# Substitutions in a minibinder against S-adenosylmethionine decarboxylase

The target is S-adenosylmethionine decarboxylase from Endozoicomonas.

Target sequence: MSSQRLPLKHTDEHCFLQETQPAQTTDDHFIQRDGKIFAGYHLLVDLWQAHSLNNLALMRSTLKECVEICNATLLHIHLHHFEPNGGISGVAVLAESHISVHTWPERSFAAFDIFMCGKATPQNAIAILQRTFAPQNVDIRQELRGVIEQSISPLQEHGLSYEHV

Starting binder sequence: GGGMMSERDRAFARRLRENIEDSREWIAEYERKAREAARRGDPRAARSYRSDAAHNRRNIARFRRLLRELS

All structures and binding effects described here are computed, not measured.

## 1. A11N+H55F

With A11N+H55F, computed binding falls far below that of the starting sequence, which remains the working design. Binder A11, on helix 1, has no steady partner. H55, on helix 2, hydrogen bonds to the backbone of target E68 and rests against I69 and N71. Phenylalanine cannot make that bond, a plausible cause, but the variant has no reliable pose and A11N may contribute.

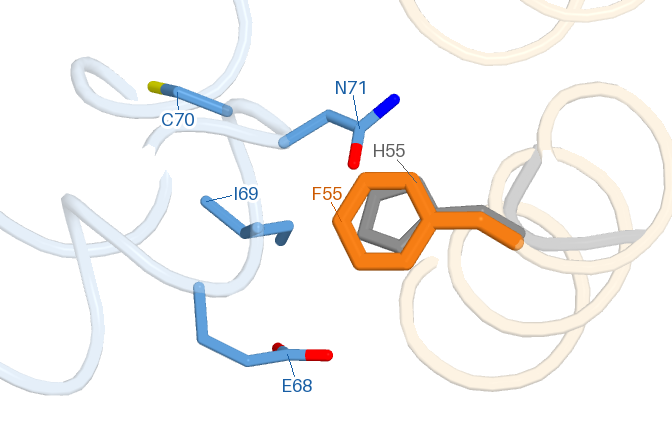
H55F overlaid on the earlier pose, with the old side chain gray, the new one orange, and target E68, I69 and N71 blue. Throughout, dashed lines are the polar contacts of just the one model drawn; a bond that most other predictions lack is treated as absent in the text.

## 2. R15N+D22E

The predicted effect of R15N+D22E is negative, and the pair is dropped. On binder helix 1, asparagine keeps R15's hydrogen bond to target Q130 but loses its packing against I126 and Q130. The longer acid at binder position 22 trades a salt bridge with target R5 for one with R33. The pose also shifts, taking binder W26 off target T121, so the cost may be spread over several sites.

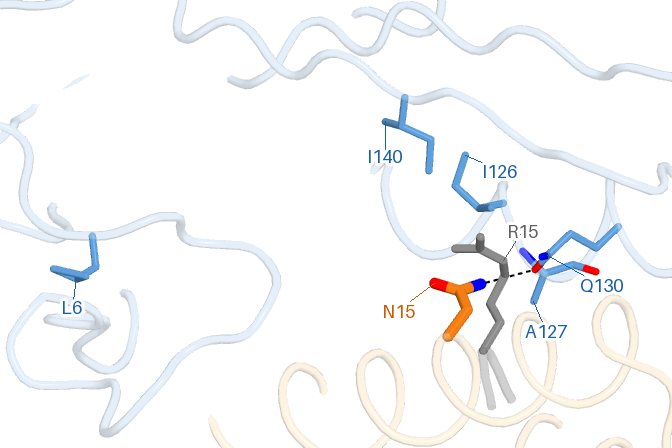
R15N beside target I126, A127 and Q130.

## 3. E18D+Y30F

E18D+Y30F leaves computed binding about level and is not carried forward. Binder D18 grazes target P7, where E18 had no steady contact, and F30 sits more fully against target K119 than the tyrosine did. As the pose shifts, binder D22 gains a salt bridge to target R33, while binder D52 and E69 lose their bonds to target N71 and R131. These changes may roughly cancel.

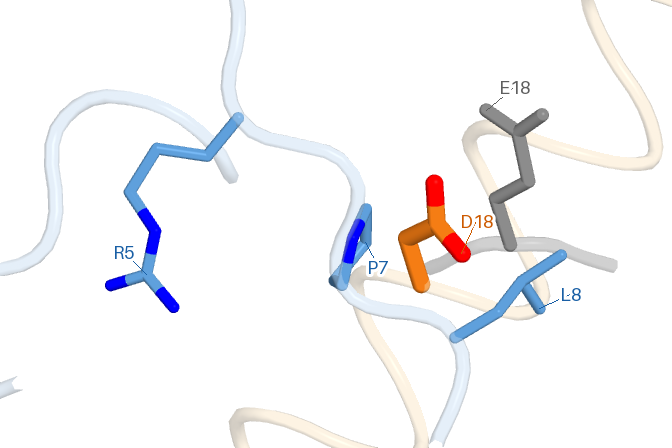
E18D near target R5, P7 and L8.

## 4. R8K+S23E

R8K+S23E brings a large predicted loss, and the binder cannot be placed with confidence. In the working design, which stays, R8 hydrogen bonds to the backbone of target A134 and lies against Q136. Lysine keeps the charge but lacks the flat guanidinium group with its several donors. Binder S23 has no steady contact, yet a larger, charged residue may fit poorly there. Either substitution could be responsible.

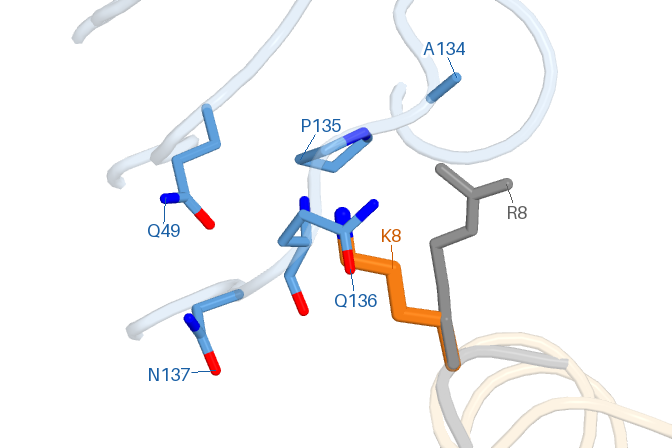
R8K on the earlier pose, with target A134, P135 and Q136.

## 5. F12L+Y30I

The modelled interaction gets much weaker with F12L+Y30I, so neither is kept. Binder F12 spreads across A127, Q130 and R131 on a target helix, whereas leucine reaches only R131. Binder I30 loses the tyrosine's slight contact with target K119, and the shifted pose gives up polar links to target N71 and R131. The broad ring probably covers this helix better, though its contribution is not isolated.

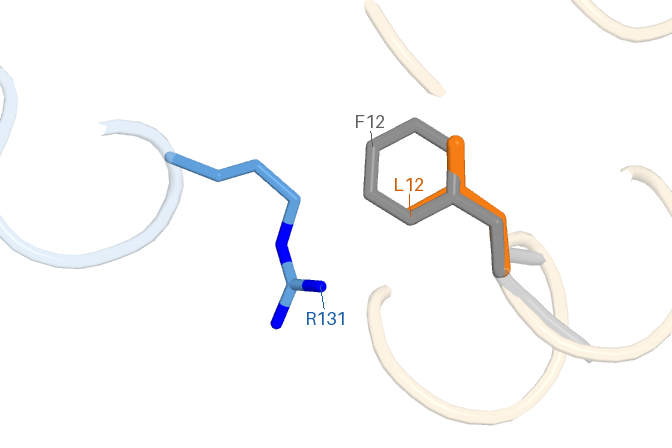
F12L beside target R131, with the old binder laid onto the new pose.

## 6. N59E+R62D

For N59E+R62D the predicted effect is strongly negative, with no dependable pose, and the working design stands. On helix 2, N59 hydrogen bonds to the backbone of target I69, while binder R62 forms salt bridges with target E65 and E68 and leans on I69. The substitutions point acids toward an already acidic patch, making repulsion a likely explanation.

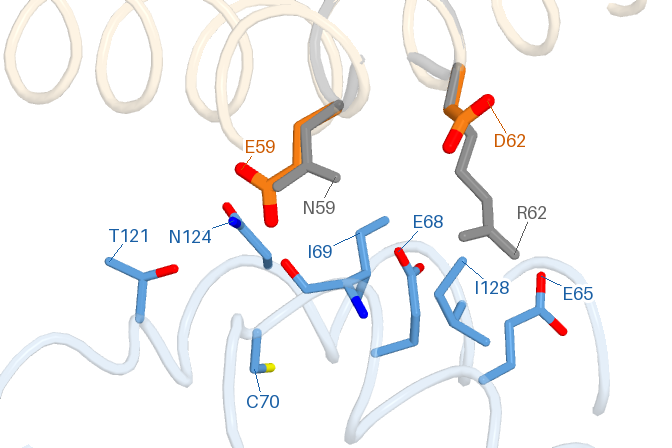
N59E+R62D on the earlier pose, facing target E65, E68 and I69.

## 7. R8E+N59E

Computed binding goes down sharply with R8E+N59E, and the design is set aside. Binder R8 and N59 both bond to the target's main chain, at A134 and I69. A charged glutamate has no side-chain hydrogen to offer a backbone carbonyl, so anchors on both binder helices may be gone. No convincing complex emerges to confirm this.

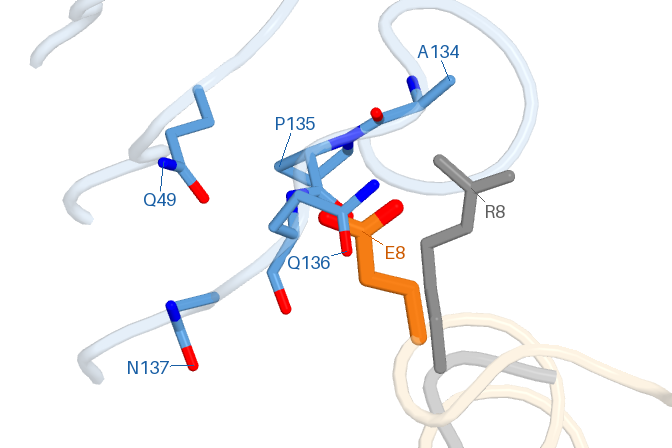
R8E on the earlier pose, near target A134, P135 and Q136.

## 8. D22V+D52M

D22V+D52M produces a large predicted loss and is discarded. Binder D22 had paired with target R5, and D52, on helix 2, had a salt bridge to target K119 and a hydrogen bond to N71. The variant sits differently altogether, with V22 against target H80 and F82, and M52 against target V91, V93 and H98. These largely nonpolar contacts apparently do not make up for the original interface.

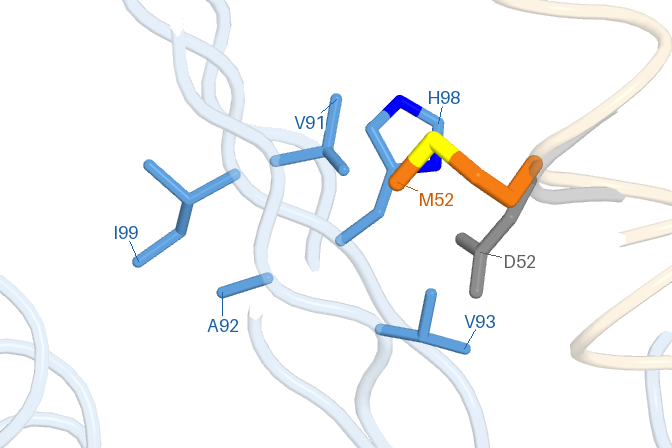
D52M among target V91, V93 and H98, with the old binder laid onto the new pose.

## 9. R15V+D52Y

R15V+D52Y makes the modelled interaction far weaker, leaving the working design unchanged. The variant's placement is uncertain, so only the old contacts offer clues. Valine is short and cannot reproduce binder R15's hydrogen bond to target Q130, while tyrosine removes the charge that binder D52 presents to target K119. Both could matter.

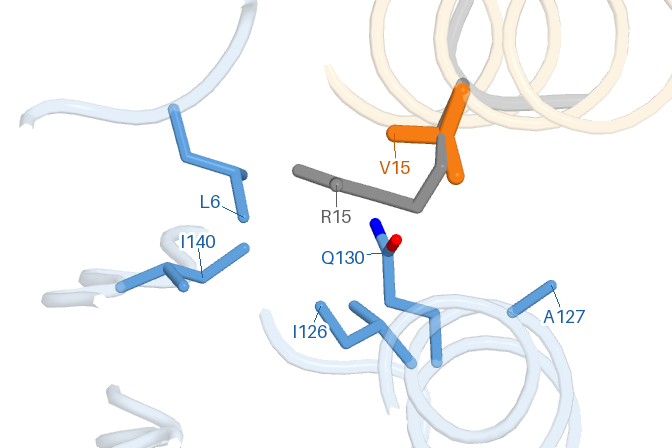
R15V on the earlier pose, beside target I126, A127 and Q130.

## 10. R15L+W26E

The predicted effect of R15L+W26E is heavily negative, and the pair is not retained. Leucine cannot make binder R15's hydrogen bond to target Q130. Glutamate replaces the broad indole of binder W26, which lies against target R33 and T121, with a smaller acid. An acid might seem suited to R33, but no trustworthy pose results, and the two effects cannot be separated here.

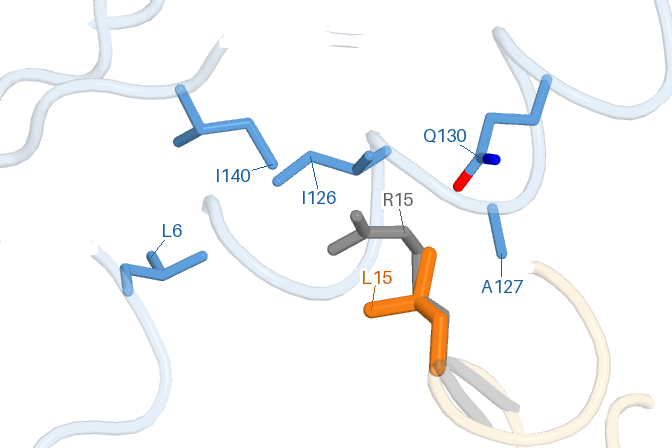
R15L on the earlier pose, with target L6, I126, A127 and Q130.

## 11. N19R+D22M

With N19R+D22M, computed binding drops steeply, and the working design stays. Binder N19 lightly brushes target Q123, N124 and A127, so it may lie too close to that helix to accommodate arginine. Methionine, meanwhile, cannot keep binder D22's salt bridge to target R5. Without a settled pose, crowding and lost charge pairing both remain conjecture.

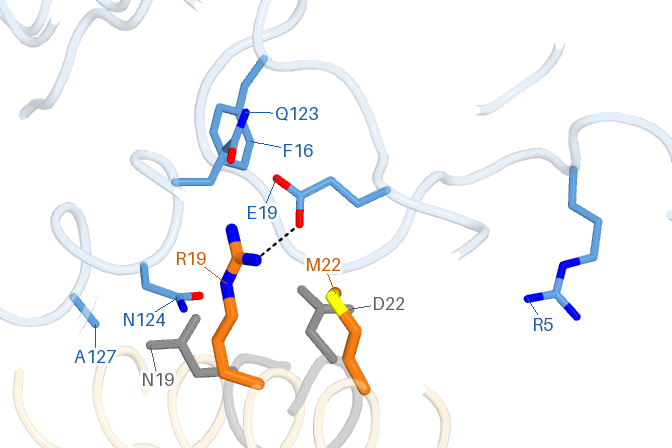
N19R+D22M with target R5, Q123, N124 and A127.

## 12. S23D+E69R

A large predicted loss follows S23D+E69R, which is also left behind. Binder E69, near the end of helix 2, forms a salt bridge with target R131, and arginine would put like charges together there. Aspartate adds a charge at binder position 23, near target T121 and N124, neither of which can balance it. Either might explain why the binder finds no well-defined position.

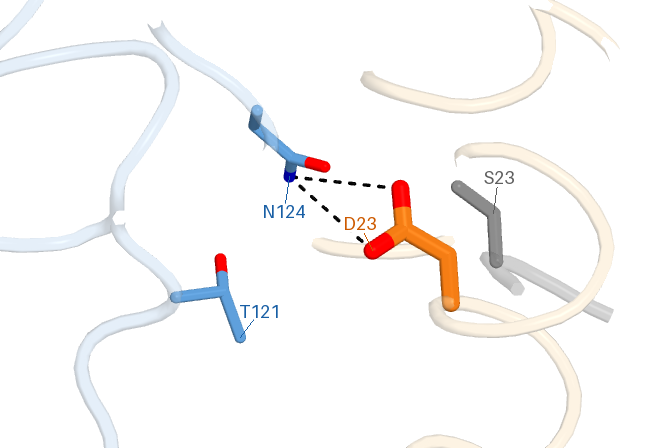
S23D near target T121 and N124.

## 13. E18D+D52F

E18D+D52F weakens the modelled interaction greatly and is not adopted. No reliable complex is obtained. Since E18D was tolerated alongside Y30F in design 3, suspicion falls on D52F: phenylalanine can neither pair with the charge of target K119 nor hydrogen bond to N71. That reading also fits the designs with methionine and tyrosine at binder position 52.

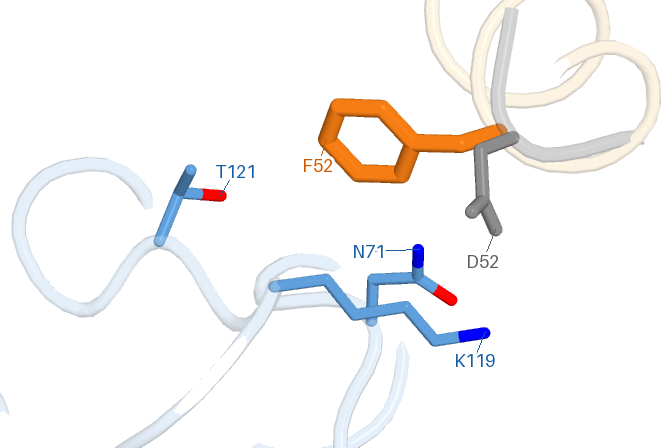
D52F on the earlier pose, beside target N71, K119 and T121.

## 14. E18W+W26R

E18W+W26R gives a predicted gain and becomes the working design. Binder E18 had no steady partner, but tryptophan reaches target Q123 and lies against it. At binder position 26, arginine keeps the contact with target T121 and adds a hydrogen bond to it, although its charge comes close to that of target R33. The new packing and hydrogen bond presumably outweigh that repulsion, but the gain cannot be assigned to either substitution alone.

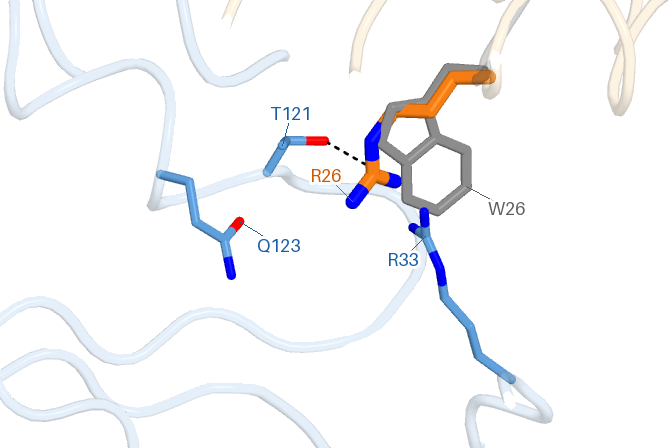
W26R with target R33, T121 and Q123.

## 15. F12W+R26S

F12W+R26S sends computed binding far below that of the new working design, which is retained. Binder F12 already fits against target A127, Q130 and R131, and an indole may be too bulky for that surface. Serine is probably too short to reach target T121 as binder R26 does. The variant's pose is too uncertain to test either idea.

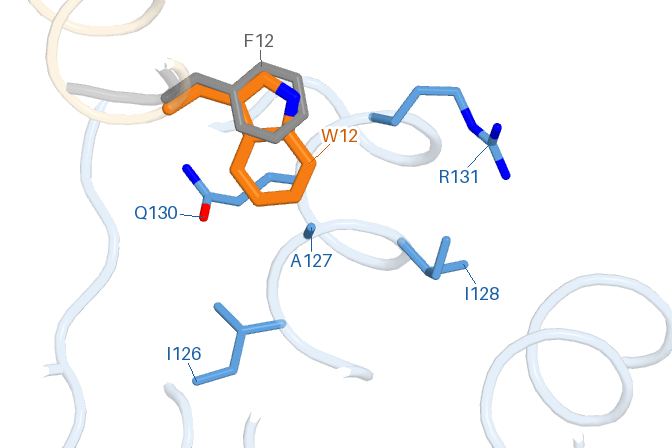
F12W on the earlier pose, against target A127, Q130 and R131.

## 16. D22E+H55Y

The predicted effect of D22E+H55Y is strongly negative, so neither is carried on. In the working design, D22 only skims target R33 and T121, whereas glutamate forms a salt bridge with R33. Binder Y55 keeps the histidine's bond to the backbone of target E68, but its packing moves from I69 to E68. The pose shifts, breaking the hydrogen bonds from binder R26 to target T121 and from binder D52 to target N71. These losses may contribute, though the contacts do not fully explain so large a drop.

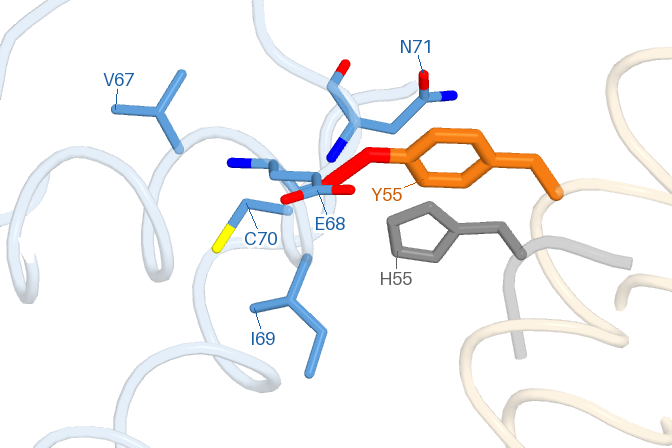
H55Y beside target E68, I69 and N71.

## 17. H55T+N59L

With H55T+N59L the modelled interaction becomes much weaker, and the working design holds. Binder H55 and N59, a helical turn apart, bond to the backbone of target E68 and I69. Threonine probably lacks the reach, and leucine has no polar side-chain group. Losing these neighbouring anchors could account for the absence of a credible pose.

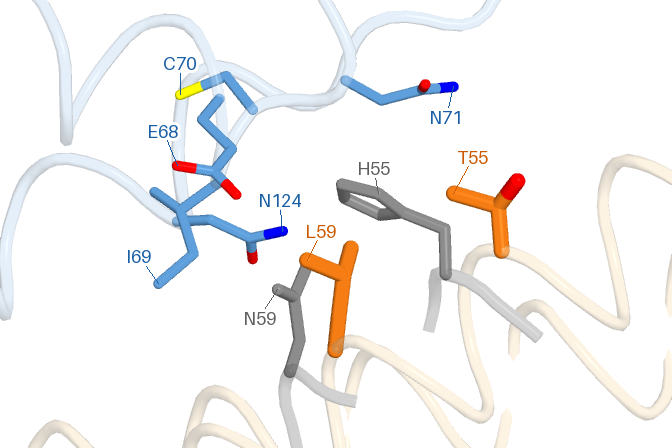
H55T+N59L with target E68, I69, N71 and N124.

## 18. R15L+S23N

Computed binding goes up with R15L+S23N, and both join the working design. By this stage binder R15 only rests against target I126, without its earlier bond to Q130. Leucine contacts both I126 and A127, a sensible match for these nonpolar residues. Binder N23 hydrogen bonds to target N124, where serine had no steady contact. R15L also appeared in design 10, so the large predicted loss there may reflect W26E or the different background. Neither design isolates the leucine.

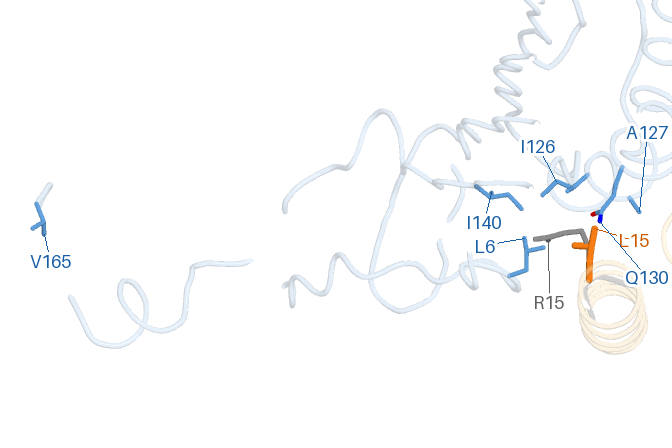
R15L among target L6, I126, A127 and Q130.

## The resulting design and what the target favors

The best design overall is design 18, which carries R15L+E18W+S23N+W26R and shows a predicted gain over the start, with a confidently modelled interface.

Final binder sequence: GGGMMSERDRAFARLLRWNIEDNRERIAEYERKAREAARRGDPRAARSYRSDAAHNRRNIARFRRLLRELS

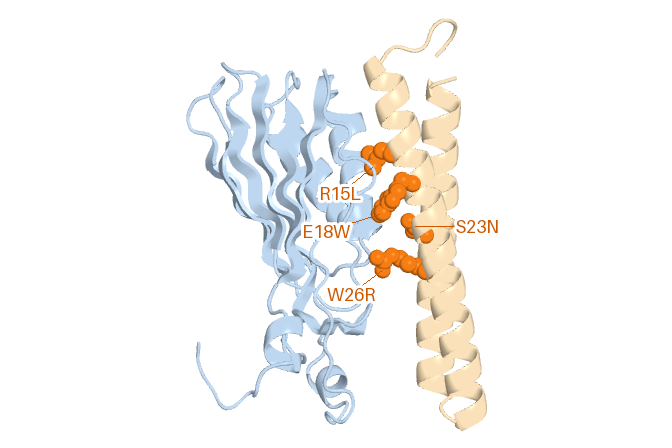
The whole final complex, with the target pale blue, the binder pale orange and the side chains that differ from the start as orange spheres.

On binder helix 1, the predictions favor nonpolar side chains along the target helix from Q123 to R131: phenylalanine at 12, leucine at 15 and tryptophan at 18, which also meets target P7 in the final complex. Hydrogen bonds flank this patch. Binder R8 and N19 reach the backbone of target A134 and Q123, while binder N23 and R26 engage target N124 and T121. Binder E29 pairs with target R33, perhaps easing the repulsion from binder R26.

On helix 2, the predictions favor the original chemistry. That means an acid at 52 for target K119 and N71, histidine at 55 and asparagine at 59 for the backbone of target E68 and I69, and arginine at 62 for target E68. Binder F63 and L66 add nonpolar contact, the first with target I69, N124 and A127, the second with target R131.

The predictions disfavor designs with acids at binder positions 8, 23, 26, 59 or 62, hydrophobic residues at 22 or 52, a positive charge at 69, or the replacements tried for F12 and H55. Because every substitution came with a partner, these preferences are inferences. Together they favor keeping the backbone hydrogen bonds and the charge pairs of binder D52 and R62 while adding packing and hydrogen bonds along helix 1.